The surface that the binder covered on the RelE/StbE family addiction module toxin from Verrucomicrobiota was mostly helical, with a strand along one edge. Leucines, alanines and prolines gave it nonpolar patches, interspersed with charged side chains.

The target sequence was: MDFKVIWTPRGLESLRSALEYVAERNPDAAARLGTAILRGVGRLEQFPHLGHVFHKLGRDDVREMPVRPYRVFYRVIEPQRVVYVLTVWHGARQEPDFQGDDIQ

The binder, a 75-residue minibinder, began as: MDIDYEQDLSGLSPEEQLKIKKNDFIAHIEYLKKMLKNFIEYPKSTKEEKKAAKKLKKLILKLEKNYIKRFKKSQ

Modelled complex:
């Protein structure tokens, strides 16, 4: 059936932080961005491989999906049919560090 | 991802453009509220997940409040 999409606390906090940053400059853009991210993440229920593999980690279960100018990083756990939304990341920043707790 | 990101409003009066932009903002805010309500009310969510979702909900409500304030000021 469909995959279950679960937002991690880091994922939700990064979404909040991204929206707050945009809202300080343009509240309308923040509302549109939030909607775009949630709609895009919602598609992962049916299409967990929609984004492409984030090869920098040397593993194939962490993927990213663009919602410009942001990147949404998520992990697909095939046996359990679960997607974890790991973080929302601005594309101009250095790439996030996923070592430790996020991908155990 | 979102192909309806920008609408061409150039054929409309300033008043019509403002009304469309207001309704668009309201629709986005209502969508976000609905989606967050679903996350918060999910009974299997951990305490940390619910806390993070509640913080995000506070931001969304703040965006709505600030928009209403700005709209009144621009009139």
């Amino acid at each position: 059936m469909d995959f279950k999409v679960i937002w991690t606390p880091r994922g939700l906090e990064s979404l909040r932080s991204a929206l707050e940053y945009v809202a300080e400059r343009n509240p309308d853009a923040a509302a549109r961005l939030g909607t775009a991210i949630l709609r895009g993440v919602g598609r992962l229920e049916q299409f967990p491989h929609l984004g492409h593999v984030f090869h920098k980690l040397g593993r194939d279960d962490v993927r990213e999906m663009p919602v410009r100018p942001y990147r949404v990083f998520y992990r697909v756990i095939e046996p359990q049919r679960v997607v974890y939304v790991l973080t929302v990341w601005h594309g101009a920043r250095q790439e996030p560090d996923f070592q430790g707790d996020d991908i155990q | 991802m979102d192909i309806d990101y920008e609408q061409d409003l150039s054929g409309l009066s300033p008043e019509e453009q403002l009304k469309i932009k207001k309704n668009d903002f309201i629709a986005h805010i209502e969508y976000l509220k609905k989606m967050l309500k679903n996350f918060i009310e999910y009974p299997k969510s951990t305490k940390e997940e619910k806390k993070a979702a509640k913080k995000l909900k506070k931001l969304i409500l703040k965006l709505e409040k600030n928009y209403i304030k700005r709209f009144k000021k621009s009139q």

All structures and outcomes described here were computed, and none was confirmed by experiment.

In the starting model, the binder's second helix lay along the target from D28 to R39, while its third helix ran from target P9 to P27. Each design was made from the current lead, initially this starting sequence, and compared with it.

Introduced into the binder, F25→M/A27→V/E49→A gave a predicted affinity that was severely compromised. Binder F25 had rested against target D28 and A31, and binder E49 against target P9, whereas binder A27 had no consistent partner. The variant could not be placed reliably on the target, and this design alone could not apportion the loss among its mutations.

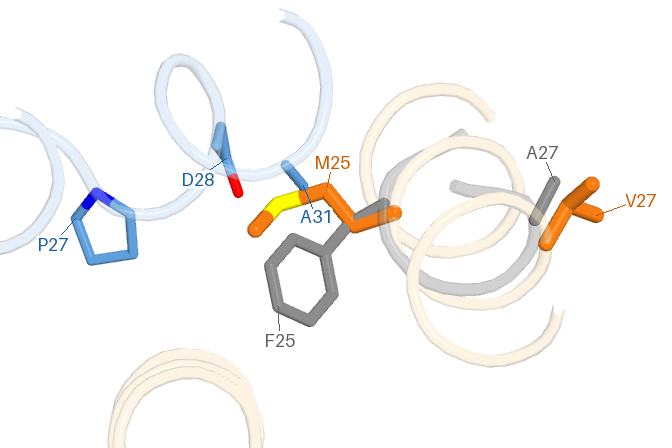
F25→M and A27→V are superimposed on the earlier pose near target P27, D28 and A31, with old side chains gray, new ones orange and target residues blue. In every panel, a dashed line is a polar contact in that particular model; some don't hold up in repeat predictions, and the text doesn't count them.

The mutant D2→E/A53→Q/L56→Q was classed by prediction as strongly affinity-reducing. Binder L56, on the third helix, had lain against target L15 and R16; binder A53 had only grazed target L12, and binder D2 sat in a loop without steady contact. No dependable complex emerged. A polar amide in place of the leucine was a plausible cause, although that mutation was not tested separately.

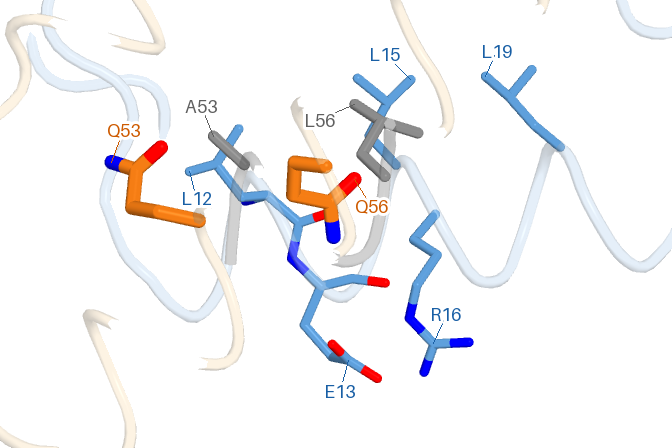
L56→Q and A53→Q are shown with target L12, E13, L15, R16 and L19.

What A53→M/L59→N/R70→Y did to modelled binding, relative to the current lead, was reduce it sharply. All three mutations fell on the third helix, where binder L59 had spanned target R16, L19 and E20, and binder R70 had met target P27. Asparagine offered less nonpolar surface than leucine, and methionine needed more room than alanine. Either might have mattered, but the variant's position was too uncertain to tell.

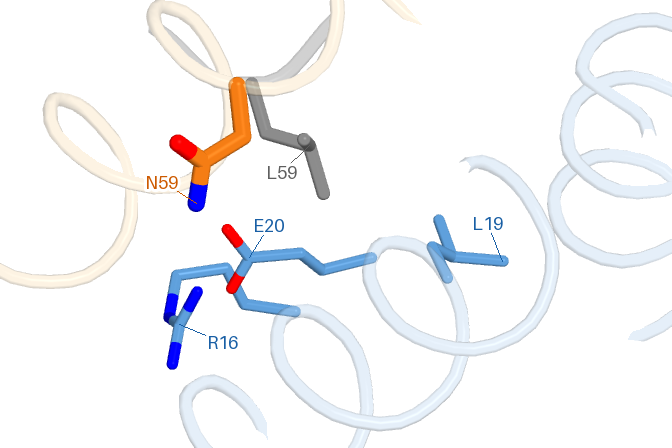
L59→N is overlaid on the earlier pose beside target R16, L19 and E20.

F25→M alone was expected to weaken binding greatly. Replacing the ring that lay against target D28 and A31 was enough to leave the binder without a well-defined placement. Since methionine is also hydrophobic, the result suggested that this second-helix position depended on the shape and rigidity of phenylalanine.

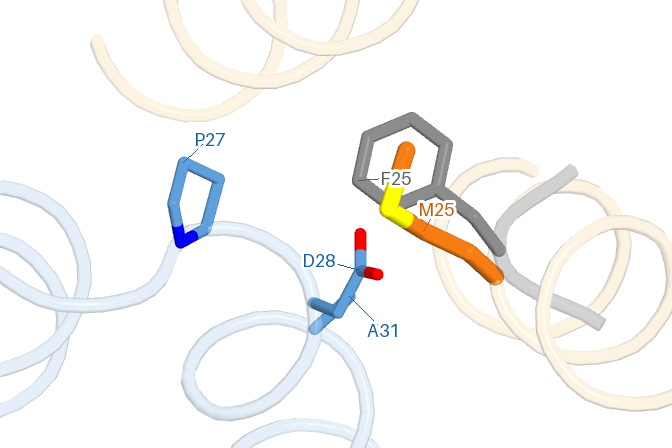
F25→M appears with target P27, D28 and A31.

With L32→M, the binder was predicted to hold the target more firmly. The leucine, on the second helix, had touched target G34 and L38; methionine kept both and also reached target A31. Glycine and alanine leave shallow spaces on a helix surface, which an unbranched, flexible side chain may have filled better. Elsewhere, binder D24 gained a salt bridge to target R32, and binder Y42 lost its hydrogen bond to target K4. This design became the current lead.

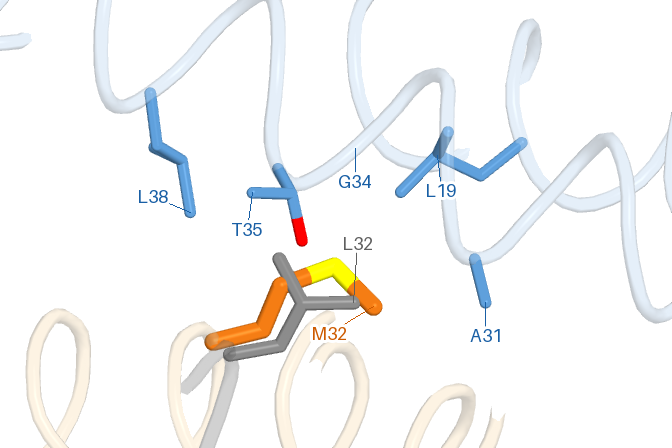
L32→M is shown among target L19, A31, G34, T35 and L38.

Computed binding to the target under M35→L was badly impaired. Binder M35, one helical turn beyond M32, had leaned on target L38, and with leucine there no credible bound arrangement was found. The two side chains are similar in size and polarity, so branching or shorter reach was the likely difficulty.

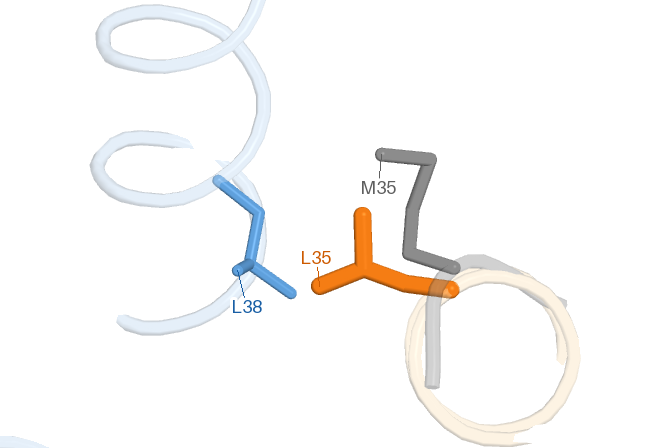
M35→L is laid onto the earlier pose next to target L38.

Once introduced, A27→V lowered the predicted affinity. Neither alanine nor valine at this second-helix position made steady contact with the target. Binder M1 lost its contacts with target G40 and R43, while binder I29 gained one with target A31. Valine suits helices less well than alanine and might have acted indirectly, but no contact at the mutated site explained the result.

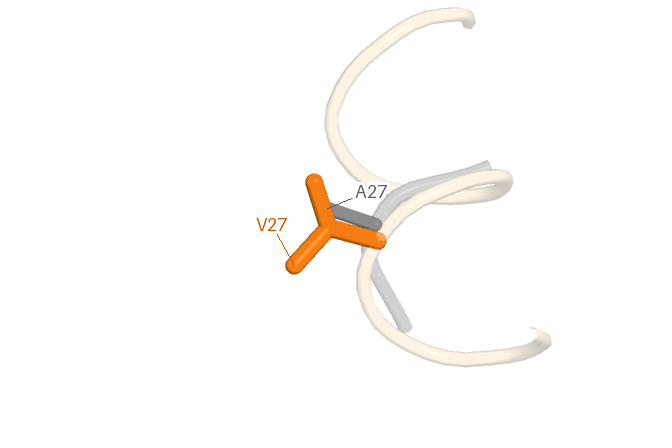
A27→V is shown with no target residue near enough to draw.

Prediction placed the mutant E49→D/L59→I/R70→M in the strongly affinity-reducing class. These mutations altered points spread along the third helix, facing target P9, the target patch of R16, L19 and E20, and target P27, respectively. Although the first two were chemically conservative, the combination yielded no trustworthy pose from which to separate their effects.

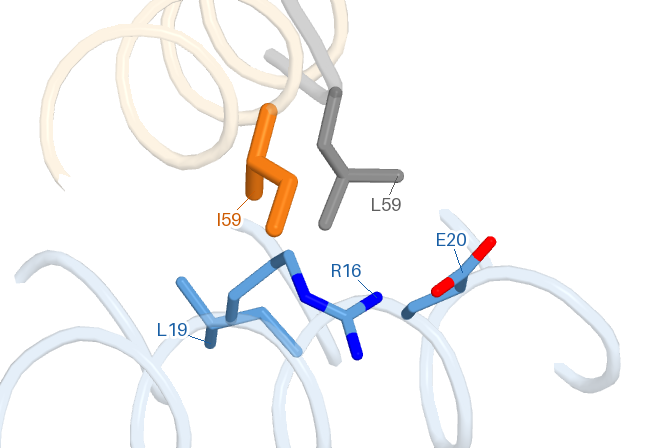
L59→I appears beside target R16, L19 and E20.

The effect of A52→E on modelled binding was to reduce it greatly. The small alanine on the third helix had fitted against target P9 and L12. Glutamate gave up those contacts and formed a salt bridge with target R16, but also lay against the like-charged target E13. Repulsion and the loss of a close nonpolar fit apparently outweighed the new ion pair.

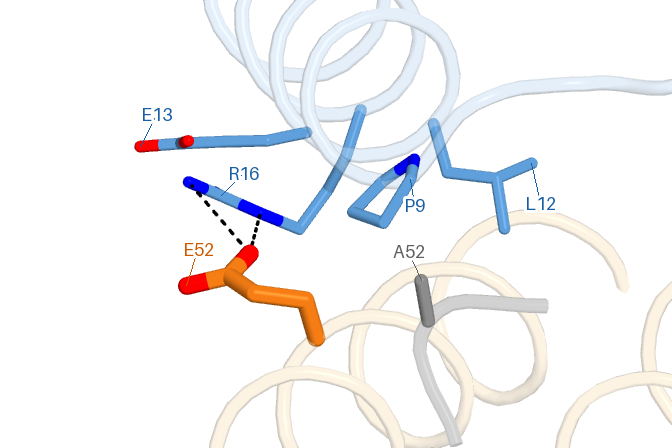
A52→E is shown with target P9, L12, E13 and R16.

E49→D by itself was expected to weaken binding substantially. Aspartate kept the charge and still touched target P9, yet at the far end of the interface binder F25 and R70 both lost contact with target P27. Shortening the side chain by a methylene, or using a poorer helix former, may have changed how the third helix sat. The local contact alone did not account for so large a loss.

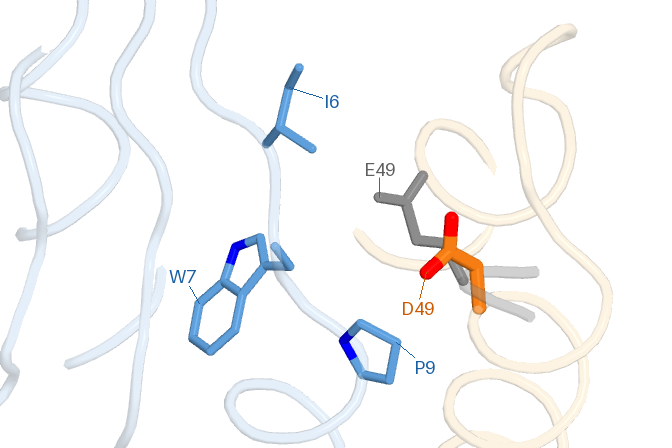
E49→D appears with target I6, W7 and P9.

With F25→Y, the modelled binder held the target far less firmly. In the current lead, the phenylalanine lay against target P27, D28 and A31; with tyrosine, the binder had no reliable orientation. An aromatic ring was evidently insufficient, perhaps because the added hydroxyl lacked room or a hydrogen-bonding partner.

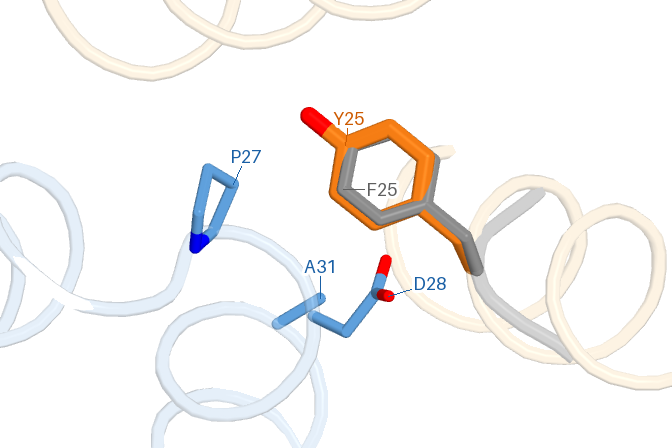
F25→Y is superimposed on the earlier pose near target P27, D28 and A31.

Predicted binding under H28→R was improved. Like the histidine on the second helix, arginine lay across target A31, R32 and T35 and hydrogen-bonded to that threonine. Binder M32 also gained contact with target T35, while some contacts near the binder's amino terminus disappeared. The longer side chain may have allowed better geometry, but the contacts did not clearly explain the gain, particularly as the new positive charge lay near target R39. The current lead now carried both M32 and R28.

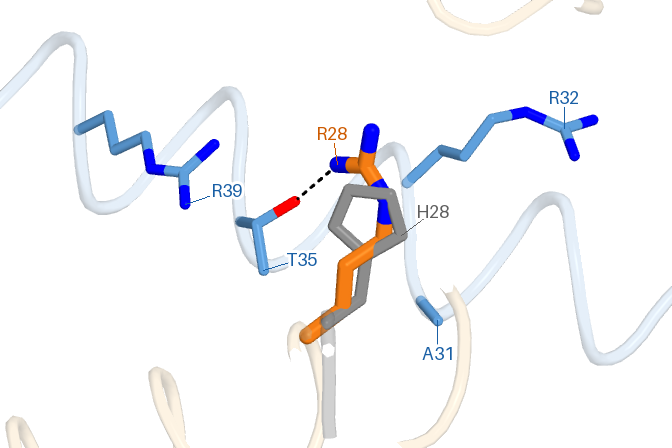
H28→R is shown against target A31, R32, T35 and R39.

Placed in this binder, R28→G severely compromised the computed affinity. Glycine removed the side chain that had covered target A31, R32 and T35 and supplied the hydrogen bond, and no convincing complex remained. Any relief of repulsion from target R39 seemed minor beside that loss and glycine's tendency to loosen helices.

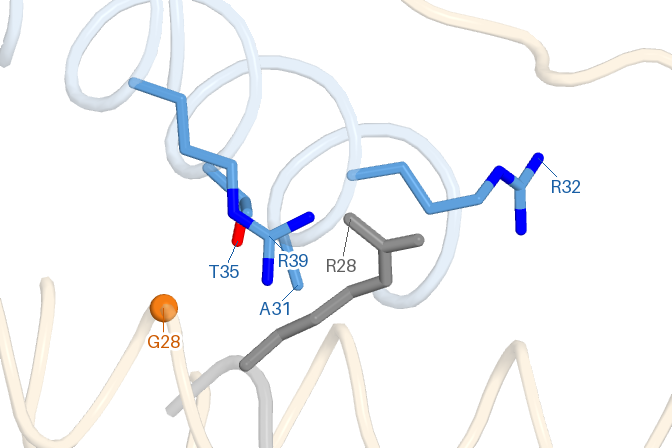
R28→G appears with target A31, R32, T35 and R39.

The mutant I3→F/R28→S/Y67→R was predicted to be strongly affinity-reducing. Binder I3, on the first helix, had touched target L33, R68 and P69, with a backbone hydrogen bond to that arginine; phenylalanine met target R32 instead. Binder S28 reached only target T35 and made no hydrogen bond to it. Binder R67 formed a salt bridge with target D28, which the tyrosine had merely brushed. The whole binder shifted, so the loss could not be assigned to one mutation.

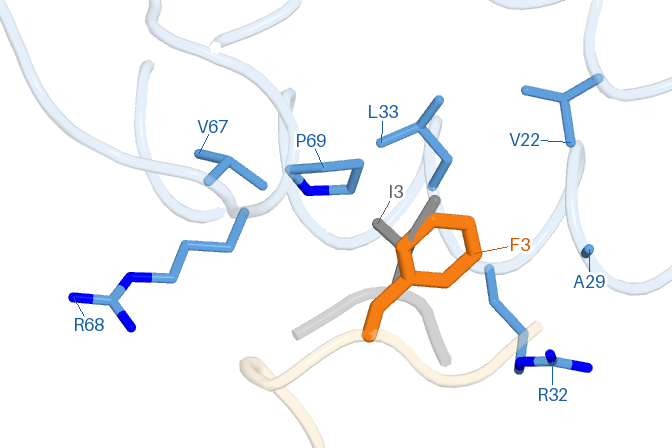
I3→F is shown among target residues including R32, L33, R68 and P69.

What the reversion M32→L did to predicted binding was reduce it. Leucine retained target G34, T35 and L38 but no longer reached target A31, and binder A52 lost contact with target P9. This mirrored the earlier exchange and supported the inference that methionine's reach toward target A31 was useful.

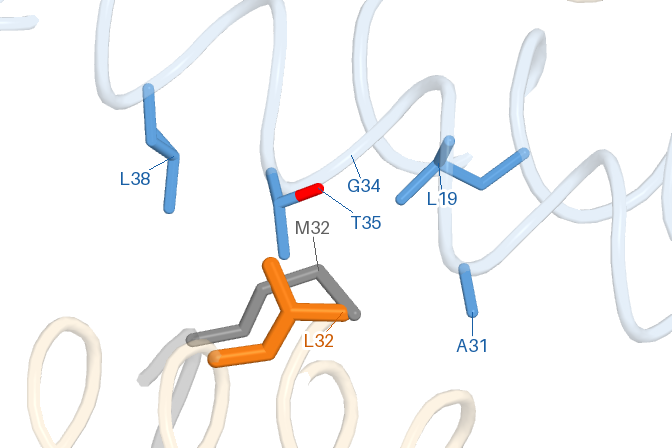
M32→L appears among target L19, A31, G34, T35 and L38.

I26→K was expected to leave binding about as it was. Although next to binder F25 on the second helix, neither side chain engaged the target consistently, which probably explained why a charge could replace a hydrophobic group. The mutation was not carried forward.

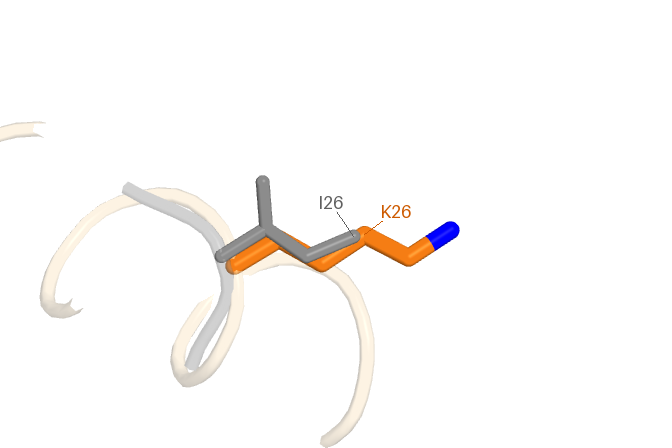
I26→K is shown without target residues, none being close enough to draw.

With F25→M, now alongside binder R28 and M32, the binder was predicted to hold the target much less firmly. This time a pose could be examined: methionine kept target D28 and touched target R32, but lost target P27 and A31. Binder R70 gained a salt bridge to target D28, evidently without compensating. The flat ring appeared better suited to covering the proline and alanine together.

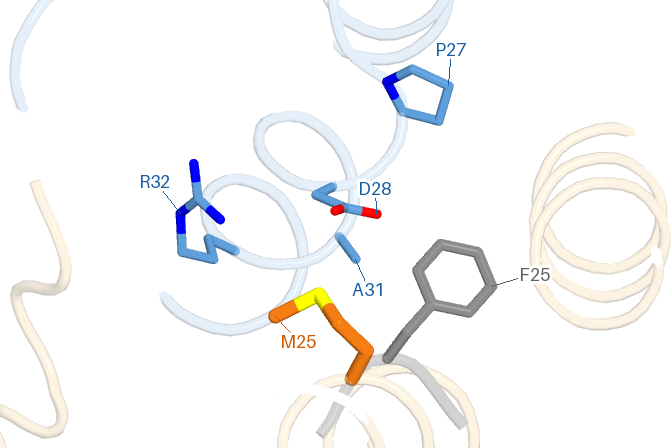
F25→M appears with target P27, D28, A31 and R32.

Under Y31→E/F39→V/L59→F, computed binding to the target was improved. On the second helix, binder E31 kept the tyrosine's contacts with target T35 and R39 and added a salt bridge to the latter, possibly offsetting the nearby charge of binder R28. Binder V39 gave up the phenylalanine's contacts with target W7 and L12. On the third helix, binder F59 presented a broader side chain to the same target R16, L19 and E20, while binder Y67 gained contact with target P27 and a hydrogen bond to target D28. All three mutations were kept, although none could be credited individually.

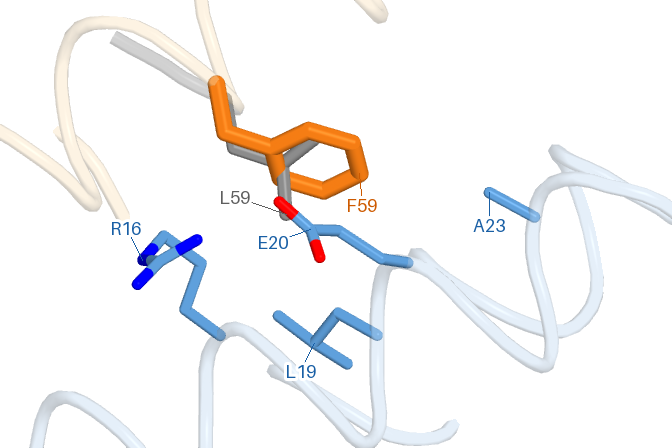
L59→F is shown beside target R16, L19, E20 and A23.

That design was the best overall. It carried H28→R/Y31→E/L32→M/F39→V/L59→F, had a confidently modelled interface and was predicted to bind far better than the starting binder.

Its sequence was: MDIDYEQDLSGLSPEEQLKIKKNDFIARIEEMKKMLKNVIEYPKSTKEEKKAAKKLKKFILKLEKNYIKRFKKSQ

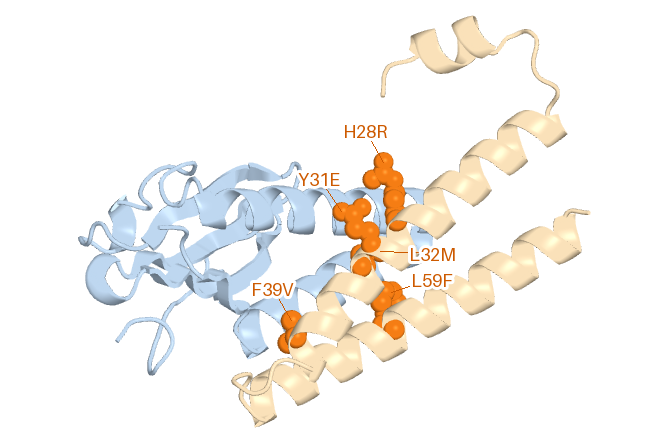
The whole final complex is shown with the target pale blue, the binder pale orange and the side chains that differ from the start as orange spheres.

Taken together, the predictions favored two binder helices closely fitted to the target's helical face. On the second helix, they favored phenylalanine at position 25 over target P27 and A31, arginine at 28 hydrogen-bonded to target T35, and flexible methionines at 32 and 35 around target L38, the former also reaching target A31. On the third helix, they favored glutamate over aspartate at 49 and a small alanine at 52, beside target P9 and L12. Support for the other positions came only from combined mutations: an acid at binder position 31 opposite target R39, and substantial nonpolar side chains at binder positions 56 and 59 along target L15 to E20.

The changes to avoid in the binder, by the same predictions, were methionine or tyrosine at 25, valine at 27, loss of the side chain at 28, leucine at 32 or 35, and an acid at 52 close to target E13. Several of these looked conservative, which suggested that this surface distinguished side chains by shape and reach as well as by chemical class.